# Side-chain preferences at an antibody interface with a bacterial cupin

The target is a bacterial cupin type-2 domain-containing protein, of which the sequence shown may be one domain. Its site spans β-strands and adjoining loops, with nonpolar side chains among glycines, histidines and charged residues.

Target sequence: MTDSIYPDLIKNLPDADIPYKGVRGKILQGENHQVIFFDIDPIGEVPAHTHGEQWGIVIEGEMHLIIGGEKKILTKGDRYHIPKGVVHSAVFKTRFFAVDIFEDKDRYKPRKK

The binder is an antibody Fv, starting from: VH: QVQLQESGPGLVKPSETLSLTCTVSGFKITEGFWHWVRQAPGKGLEWLGVIWGKESTKYNTPFTSRLTISVDTSKNQFSLKLSSVTAADTAVYYCARLGTFNFDHWGQGTLVTVSS VL: EIVLTQSPDFQSVTPKEKVTITCRASQSIYDDLHWYQQKPDQSPKLLIKHASTLESGIPSRFSGSGSGTDFTLTINSLEAEDAATYYCQQTEGLISTFGQGTKLEIK

Computed backbone of the complex, before any changes:
């Protein structure tokens, strides 16, 4: 049982069905995009992959992101932009919170309760 | 499941080009980071370079003038070419995938001997 | 370039002893340091990833510690089958490097 920094407005959103251990998210579903409020354990890892355009901002924690052949160390307040089709991977060095918007409106499906 | 397998000639003459291919199954080659590593007999492991996407590469500094790594997306393969080889290039060559900041899959390795 | 320096280069060891191998990075690599075991005529085998995470199937007598620049591989109660060469590897970014290796032999 780990405390979240998100308020009830976000906590009451649908859970995303995310296939990565330690990676949780809440879905704010738009017509042509999907916003995810991430809550990620320090053991969380996102392997190398590609998808549609993604933009995000770190709310709290430290992420090490490989994108476009460069490593970026991202912390609170840092923004990141992942262009469509660019190979990227991430590890999370702390409990990590971020808000991301995905061009892919169905990037994640809601978890069935 | 991801699998990597090296292939190519086991014998190369001095001054010629060493050419190896790594065949990848279980993962799309355009979505990963793909590495070559070698080990000369009795010596340590030596990182050679990486390719990602269609043609983006980084090479270990001593090899920048001789090494080319490339991708064939239609065959889901990546390849190594090392020009102007000498006996010092005799080694077991491994291909590998970088997962989340560790090499999580390796090929079995293939010995290439540089000899007249 | 990030240089990894292992110590010692070679160690002759007695079964059941505690063995410690160190790896020092020339600059901070956080916890992106991995340990491999290699026996003669075999491919390297991953033991420890991310400084301290034991790979599945590896005996619990192996452990790793450290972060930043100084890292340690420990073998508690060495067994005869542990005679091998051990390498550290950094993957702090896309450019990777290996330590020079540490050879362990049984006395």
């Amino acid at each position: 049982m780990t405390d979240s920094i998100y308020p009830d407005l976000i906590k009451n959103l649908p859970d995303a069905d995310i296939p990565y251990k330690g990676v949780r998210g809440k879905i704010l579903q738009g017509e042509n995009h999907q916003v995810i409020f991430f809550d990620i354990d320090p053991i969380g890892e996102v392997p190398a992959h590609t998808h549609g355009e993604q933009w995000g901002i770190v709310i709290e924690g430290e992420m090490h992101l490989i994108i476009g052949g460069e490593k970026k160390i991202l912390t609170k307040g840092d923004r990141y932009h992942i262009p469509k089709g660019v190979v990227h991977s991430a590890v999370f060095k702390t409990r990590f919170f971020a808000v991301d918007i995905f061009e892919d409106k169905d990037r994640y499906k809601p978890r069935k309760k | 499941q991801v699998q990597l397998q090296e292939s190519g000639p086991g014998l190369v003459k001095p001054s010629e080009t060493l050419s190896l291919t790594c065949t990848v199954s279980g993962f799309k080659i355009t979505e990963g980071f793909w590495h070559w590593v070698r080990q000369a007999p009795g010596k340590g492991l030596e990182w050679l370079g990486v390719i990602w996407g269609k043609e983006s590469t980084k090479y270990n500094t001593p090899f920048t003038s001789r090494l080319t790594i490339s991708v064939d997306t239609s065959k889901n393969q990546f390849s190594l070419k090392l020009s102007s080889v000498t006996a010092a290039d005799t080694a077991v060559y491994y291909c590998a995938r970088l997962g989340t900041f560790n090499f999580d899959h390796w090929g079995q390795g293939t010995l290439v001997t540089v000899s007249s | 370039e990030i240089v990894l320096t292992q110590s010692p280069d070679f160690q002759s060891v007695t079964p059941k002893e505690k063995v410690t191998i160190t790896c020092r990075a020339s600059q901070s690599i956080y916890d992106d340091l991995h340990w491999y075991q290699q026996k003669p005529d075999q491919s390297p085998k991953l033991l420890i990833k991310h400084a301290s995470t034991l790979e599945s199937g590896i005996p619990s007598r192996f452990s790793g510690s450290g972060s930043g620049t100084d890292f340690t591989l420990t073998i508690n109660s060495l067994e005869a089958e542990d005679a091998a060469t051990y390498y550290c590897q950094q993957t702090e970014g896309l450019i990777s490097t290996f330590g020079q290796g540490t050879k362990l032999e049984i006395k």

Numbering is sequential along each chain rather than following an antibody scheme. All structures and binding effects here are computed, and experiments might show otherwise. Each round edits the template, the best design so far.

## 1. Heavy-chain T100R and light-chain D31Y

Heavy-chain Thr100 hydrogen-bonds to target Glu45 and rests against target Val91, while light-chain Asp31 forms a salt bridge with target Lys93. With both replaced, predicted affinity is much lower. No reliable pose emerges, so crowding by arginine and loss of the charge pair are only possible explanations.

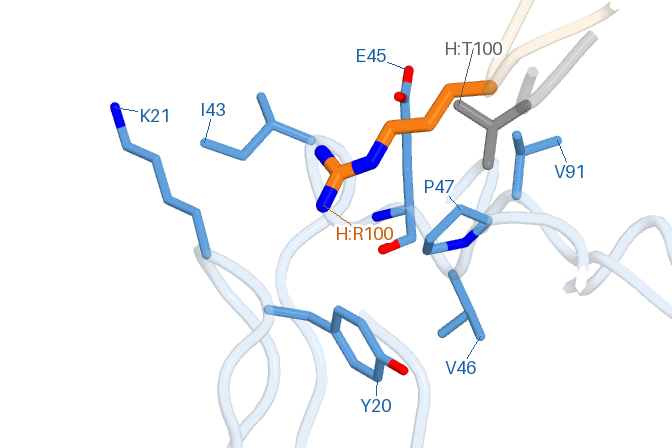
Heavy-chain T100R overlaid on the template pose near target Glu45 and Val91, with the old side chain gray, the new orange and target residues blue. In every panel, a dashed line is a polar contact in that particular model; the text counts only contacts that most of the models share.

## 2. Heavy-chain G32I and F101L

Heavy-chain Gly32 grazes target Ala48 and Val87, and heavy-chain Phe101 lies against target His64, Ile66, Lys71 and Val91. The pair is predicted to weaken binding greatly, and the complex cannot be modelled with confidence. Isoleucine may be too bulky, or leucine may cover the patch less well than a ring.

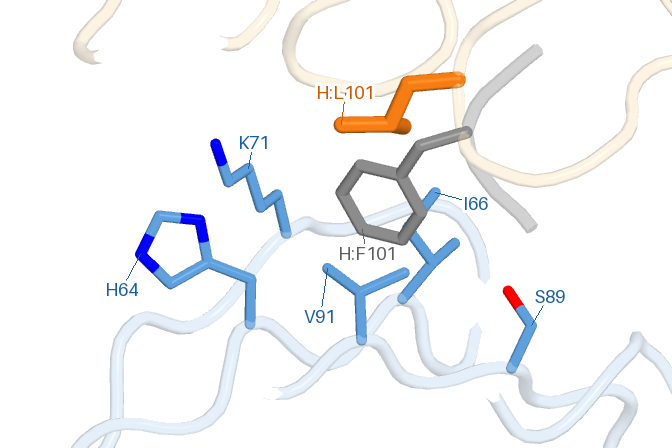
Heavy-chain F101L overlaid on the template pose near target His64, Ile66 and Val91.

## 3. Heavy-chain G32S and light-chain L94V

Heavy-chain Gly32 skims target Ala48 and Val87, while light-chain Leu94 contacts target Ile66 and Gly69. Predicted affinity is much higher, and both edits enter the template.

Serine stays peripheral, and valine keeps only the Gly69 contact. Elsewhere, heavy-chain Glu31 gains a backbone hydrogen bond with target His49, and target Glu45 trades its hydrogen bond with heavy-chain Thr100 for a salt bridge with light-chain Lys49. The loops may settle more favorably, although neither edit can be credited alone.

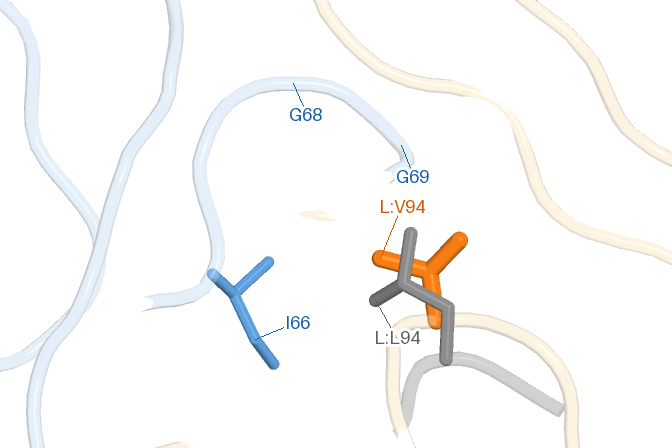
Light-chain L94V beside target Ile66, Gly68 and Gly69.

## 4. Light-chain D31E and K49Y

Light-chain Asp31 and the framework residue Lys49 form salt bridges with target Lys93 and Glu45, respectively. Changing both gives a far lower predicted affinity. Glutamate preserves the first bridge, but tyrosine makes no stable contact. The lost pairing with target Glu45 is a plausible cause, though the longer acid may contribute.

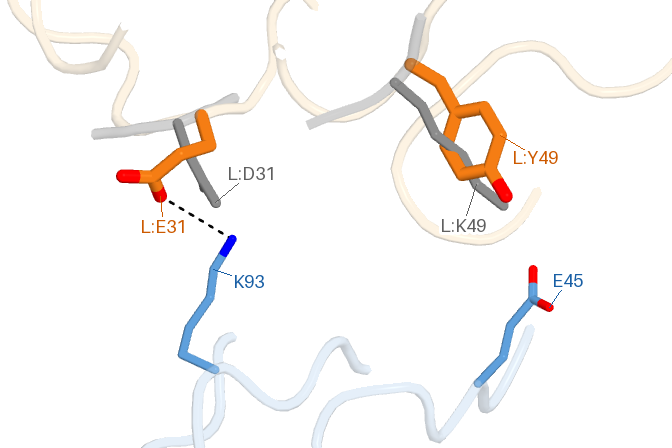
Light-chain D31E and K49Y with target Glu45 and Lys93.

## 5. Light-chain E92L

In this template, light-chain Glu92 forms a salt bridge with target Lys71. Leucine is predicted to weaken binding. It touches the lysine without complementing its charge, and the bridge from light-chain Lys49 to target Glu45 also disappears, suggesting an electrostatic cost.

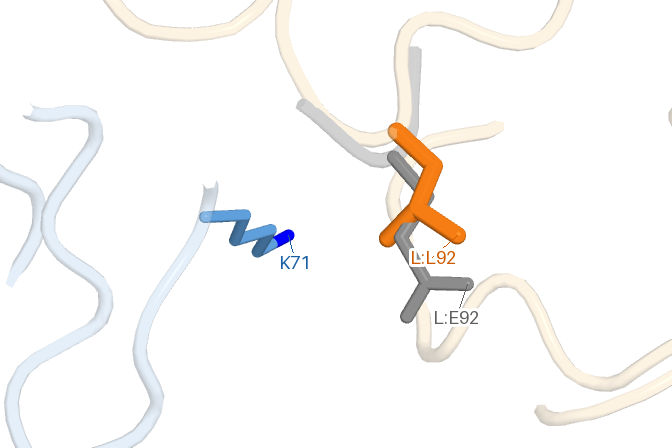
Light-chain E92L beside target Lys71.

## 6. Light-chain E92S

Serine now replaces the same partner of target Lys71. Predicted affinity is lower than the template's. Light-chain Ser92 hydrogen-bonds to the lysine, but the light-chain Lys49 bridge is again absent. A neutral hydrogen bond apparently cannot repay these losses.

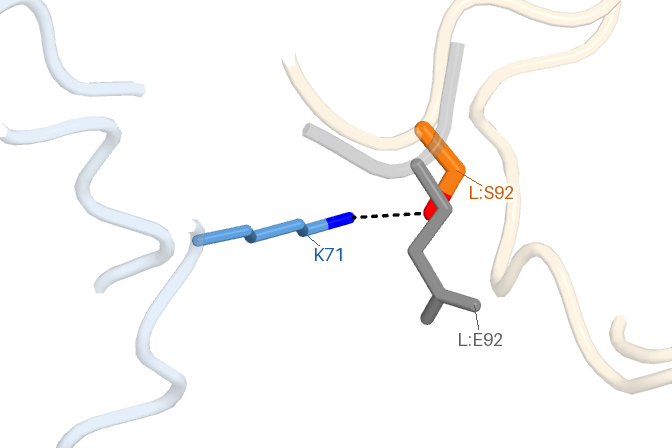
Light-chain E92S beside target Lys71.

## 7. Light-chain D31N and E92H

This round replaces the light-chain acids paired with target Lys93 and Lys71. The result is lower predicted affinity. Both salt bridges become hydrogen bonds, and light-chain Lys49 again loses its bridge. This fits a preference for negative charge opposite the target lysines, without separating the two edits.

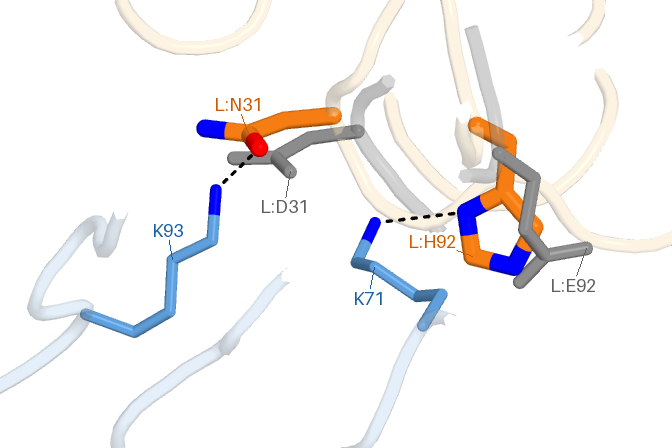
Light-chain E92H and D31N with target Lys71 and Lys93.

## 8. Heavy-chain F33Y and L98Q

Heavy-chain Phe33 sits against target Ala48, Ile66, Gly68 and Val87, whereas heavy-chain Leu98 only brushes target Ile66. Together the edits are predicted to strengthen binding, and both are carried forward.

Tyrosine retains most of the packing and hydrogen-bonds to the target backbone at Gly69 and Val87, while glutamine makes little contact. Heavy-chain Glu31 and Gly99 gain hydrogen bonds to target Thr50 and Ala48, respectively. A hydroxyl suits exposed loop backbone and may explain the gain, but glutamine could also help indirectly.

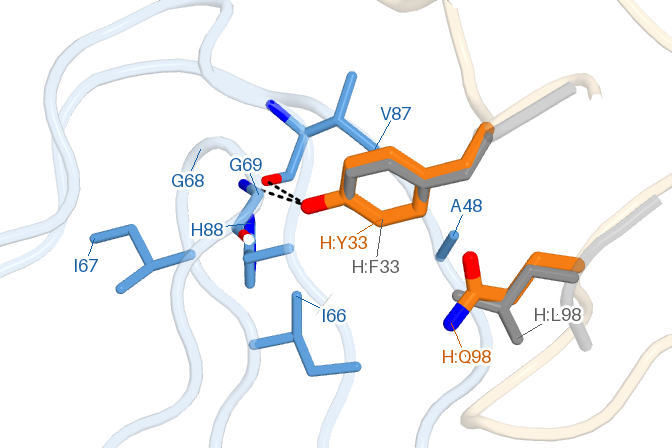
Heavy-chain F33Y and L98Q near target Ala48, Ile66, Gly69 and Val87.

## 9. Heavy-chain F101Y and light-chain Y30K

Heavy-chain Phe101 covers target His64, Ile66, Lys71 and Val91, while light-chain Tyr30 has no persistent contact in this template. The variant has lower predicted affinity. The new tyrosine loses target His64, and the lysine scarcely reaches target Ile73. A hydroxyl may fit this largely nonpolar patch poorly, or added positive charge may be unwelcome near the target lysines.

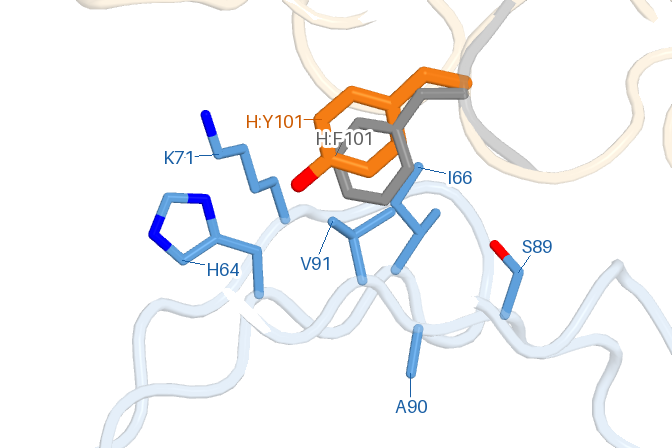
Heavy-chain F101Y among target His64, Ile66, Lys71 and Val91.

## 10. Light-chain V94Y

Light-chain Val94 rests on target Gly69. Tyrosine here is predicted to weaken binding severely. It finds no lasting contact, and interactions shift elsewhere, including loss of a hydrogen bond between heavy-chain Thr100 and target Glu45. The ring is probably too large for the space beside the target's glycine loop.

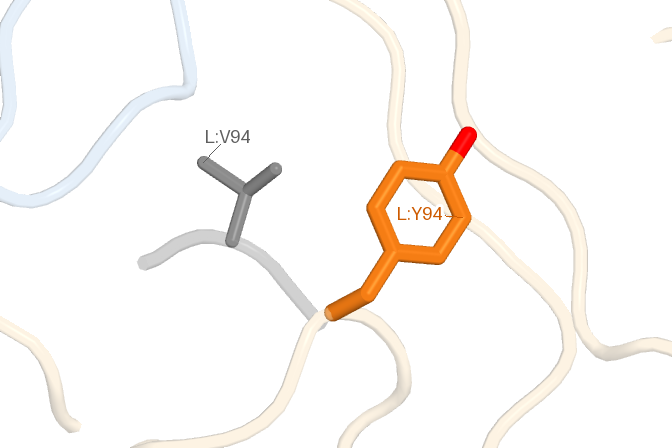
Light-chain V94Y, with the template overlaid on the new pose and no target residue close enough to draw.

## 11. Light-chain H50M

Light-chain His50 lightly contacts target Glu45, Val91 and Lys93. Predicted affinity is essentially unchanged, and the template keeps histidine. Methionine grazes the latter two residues, suggesting that one marginal contact has replaced another.

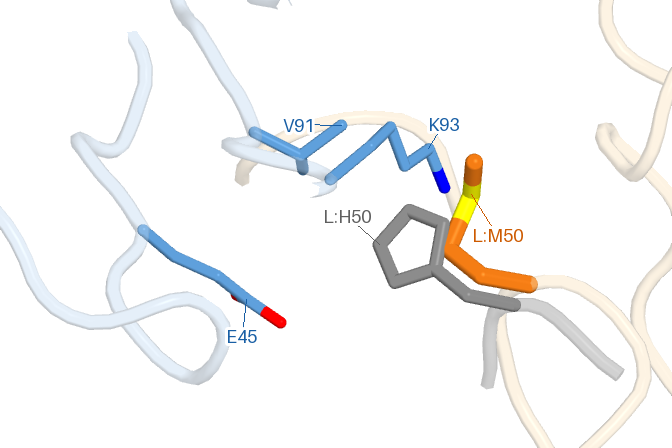
Light-chain H50M near target Glu45, Val91 and Lys93.

## 12. Heavy-chain S56G

Heavy-chain Ser56, in CDR-H2, makes no consistent contact with the target. Predicted affinity is higher with glycine, which joins the template. Glycine makes no such contact either, although heavy-chain Tyr33 shifts its packing and a hydrogen bond from target Gly69 to Gly68. The contacts do not clearly explain the gain, and greater backbone freedom is one possibility.

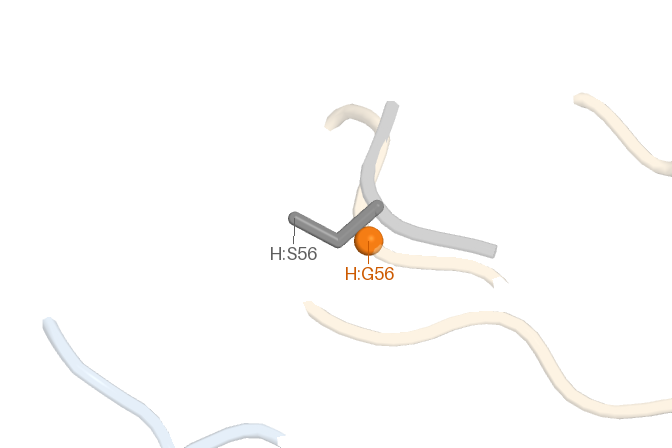
Heavy-chain S56G, with no target residue close enough to draw.

## 13. Heavy-chain G53V and light-chain D31Q

Heavy-chain Gly53 just reaches target Val87, and light-chain Asp31 pairs with target Lys93. These edits are predicted to weaken binding. Valine has no stable contact, neighboring heavy-chain Trp52 loses target Val87, and glutamine reduces the salt bridge to a hydrogen bond. Either a disturbed loop or the missing charge could be responsible.

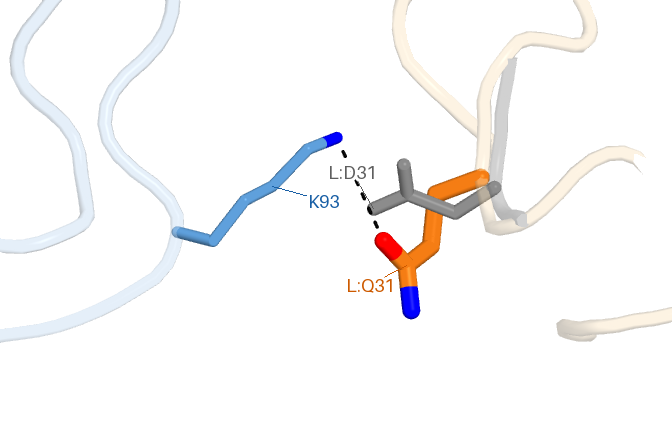
Light-chain D31Q beside target Lys93.

## 14. Light-chain E92D

Light-chain Glu92 holds no sustained target contact in the current template. Shortening it to aspartate lowers predicted affinity. Aspartate also lacks a partner, and heavy-chain Tyr33 loses its contacts with target Gly68. Local contacts leave the result unexplained, but charge alone appears insufficient at this position.

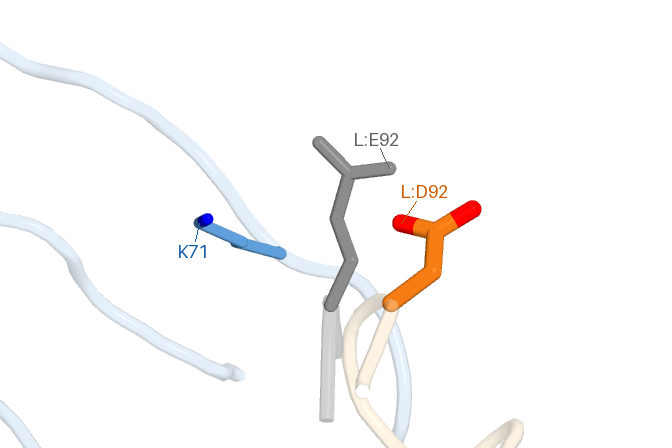
Light-chain E92D near target Lys71.

## 15. Heavy-chain S32L and T100N

Heavy-chain Ser32 brushes target Ala48 and Val87. Heavy-chain Thr100 contacts target Glu45, Ala90 and Val91, hydrogen-bonding to Glu45 and, through its own backbone, to target Ser89. Predicted affinity is far lower after the edits. Leucine meets target Ala48, while asparagine bonds to target Ser89 and Ala90 but gives up Glu45 and Val91. Those losses, or crowding by leucine, may outweigh the new contacts.

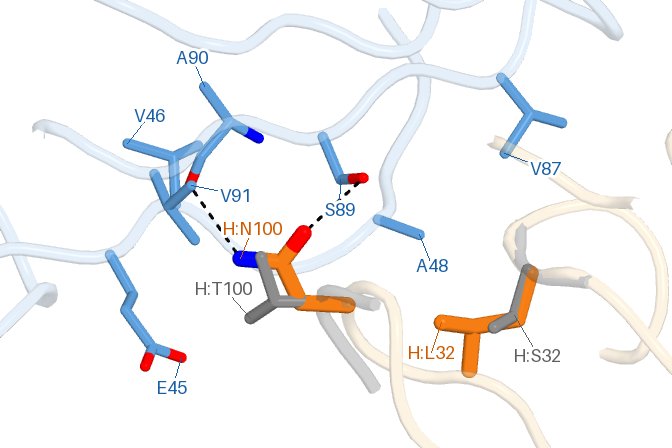
Heavy-chain T100N and S32L near target Glu45, Ala48, Ser89 and Ala90.

## 16. Heavy-chain S32T and light-chain G93W

Heavy-chain Ser32 lies at the edge of target Ala48 and Val87, as light-chain Gly93 does with target Ile66 and Lys71. The combination is predicted to weaken binding sharply. Threonine remains peripheral and tryptophan leans on target Lys71, but heavy-chain Lys58 loses its hydrogen bond to target Gly69, and heavy-chain Thr100 leaves target Val91. The large indole may displace the Fv, although threonine's branching could also matter.

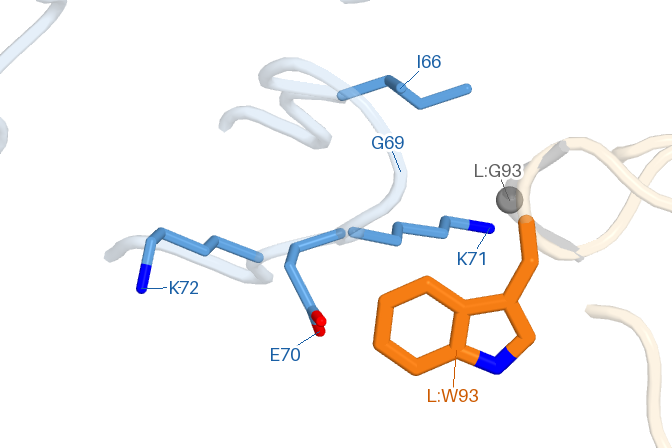
Light-chain G93W near target Ile66, Gly69 and Lys71.

## What the predictions favor

The best design is that of round 12, with much higher predicted affinity than the start. It carries heavy-chain G32S, F33Y, S56G and L98Q, and light-chain L94V.

Final sequence: VH: QVQLQESGPGLVKPSETLSLTCTVSGFKITESYWHWVRQAPGKGLEWLGVIWGKEGTKYNTPFTSRLTISVDTSKNQFSLKLSSVTAADTAVYYCARQGTFNFDHWGQGTLVTVSS VL: EIVLTQSPDFQSVTPKEKVTITCRASQSIYDDLHWYQQKPDQSPKLLIKHASTLESGIPSRFSGSGSGTDFTLTINSLEAEDAATYYCQQTEGVISTFGQGTKLEIK

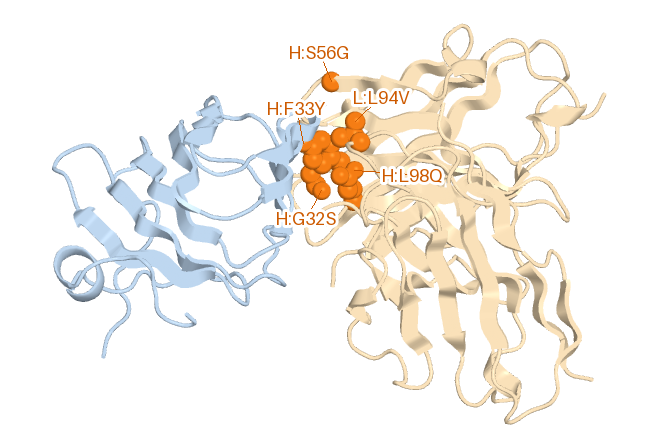
The final complex, with the target pale blue, the binder pale orange and side chains that differ from the start as orange spheres.

The predictions favor an aromatic center in this confidently modelled interface. Heavy-chain Phe101 covers target His64, Ile66 and Val91, while heavy-chain Tyr33 and Trp52 meet the target loops around Gly68 and Val87, the tyrosine adding hydrogen bonds to their backbone. Heavy-chain Thr100 supplies a small polar side chain at target Glu45, and heavy-chain Glu31, Lys58 and Gly99 bond to further target backbone.

Around that center, they favor complementary charges: light-chain Asp31 and Asp32 facing target Lys93, Asp32 also facing target Lys71, and light-chain Lys49 opposite target Glu45. Glutamate outperforms every replacement tried at light-chain position 92, despite lacking a stable contact in the final model.

Compact residues appear preferable at heavy-chain positions 32, 53 and 56 and light-chain positions 93 and 94, although only 56 and 94 are tested alone. The changes to avoid, on this computed evidence, are adding bulk at these loop positions, removing the paired charges, and disturbing heavy-chain Thr100 or Phe101.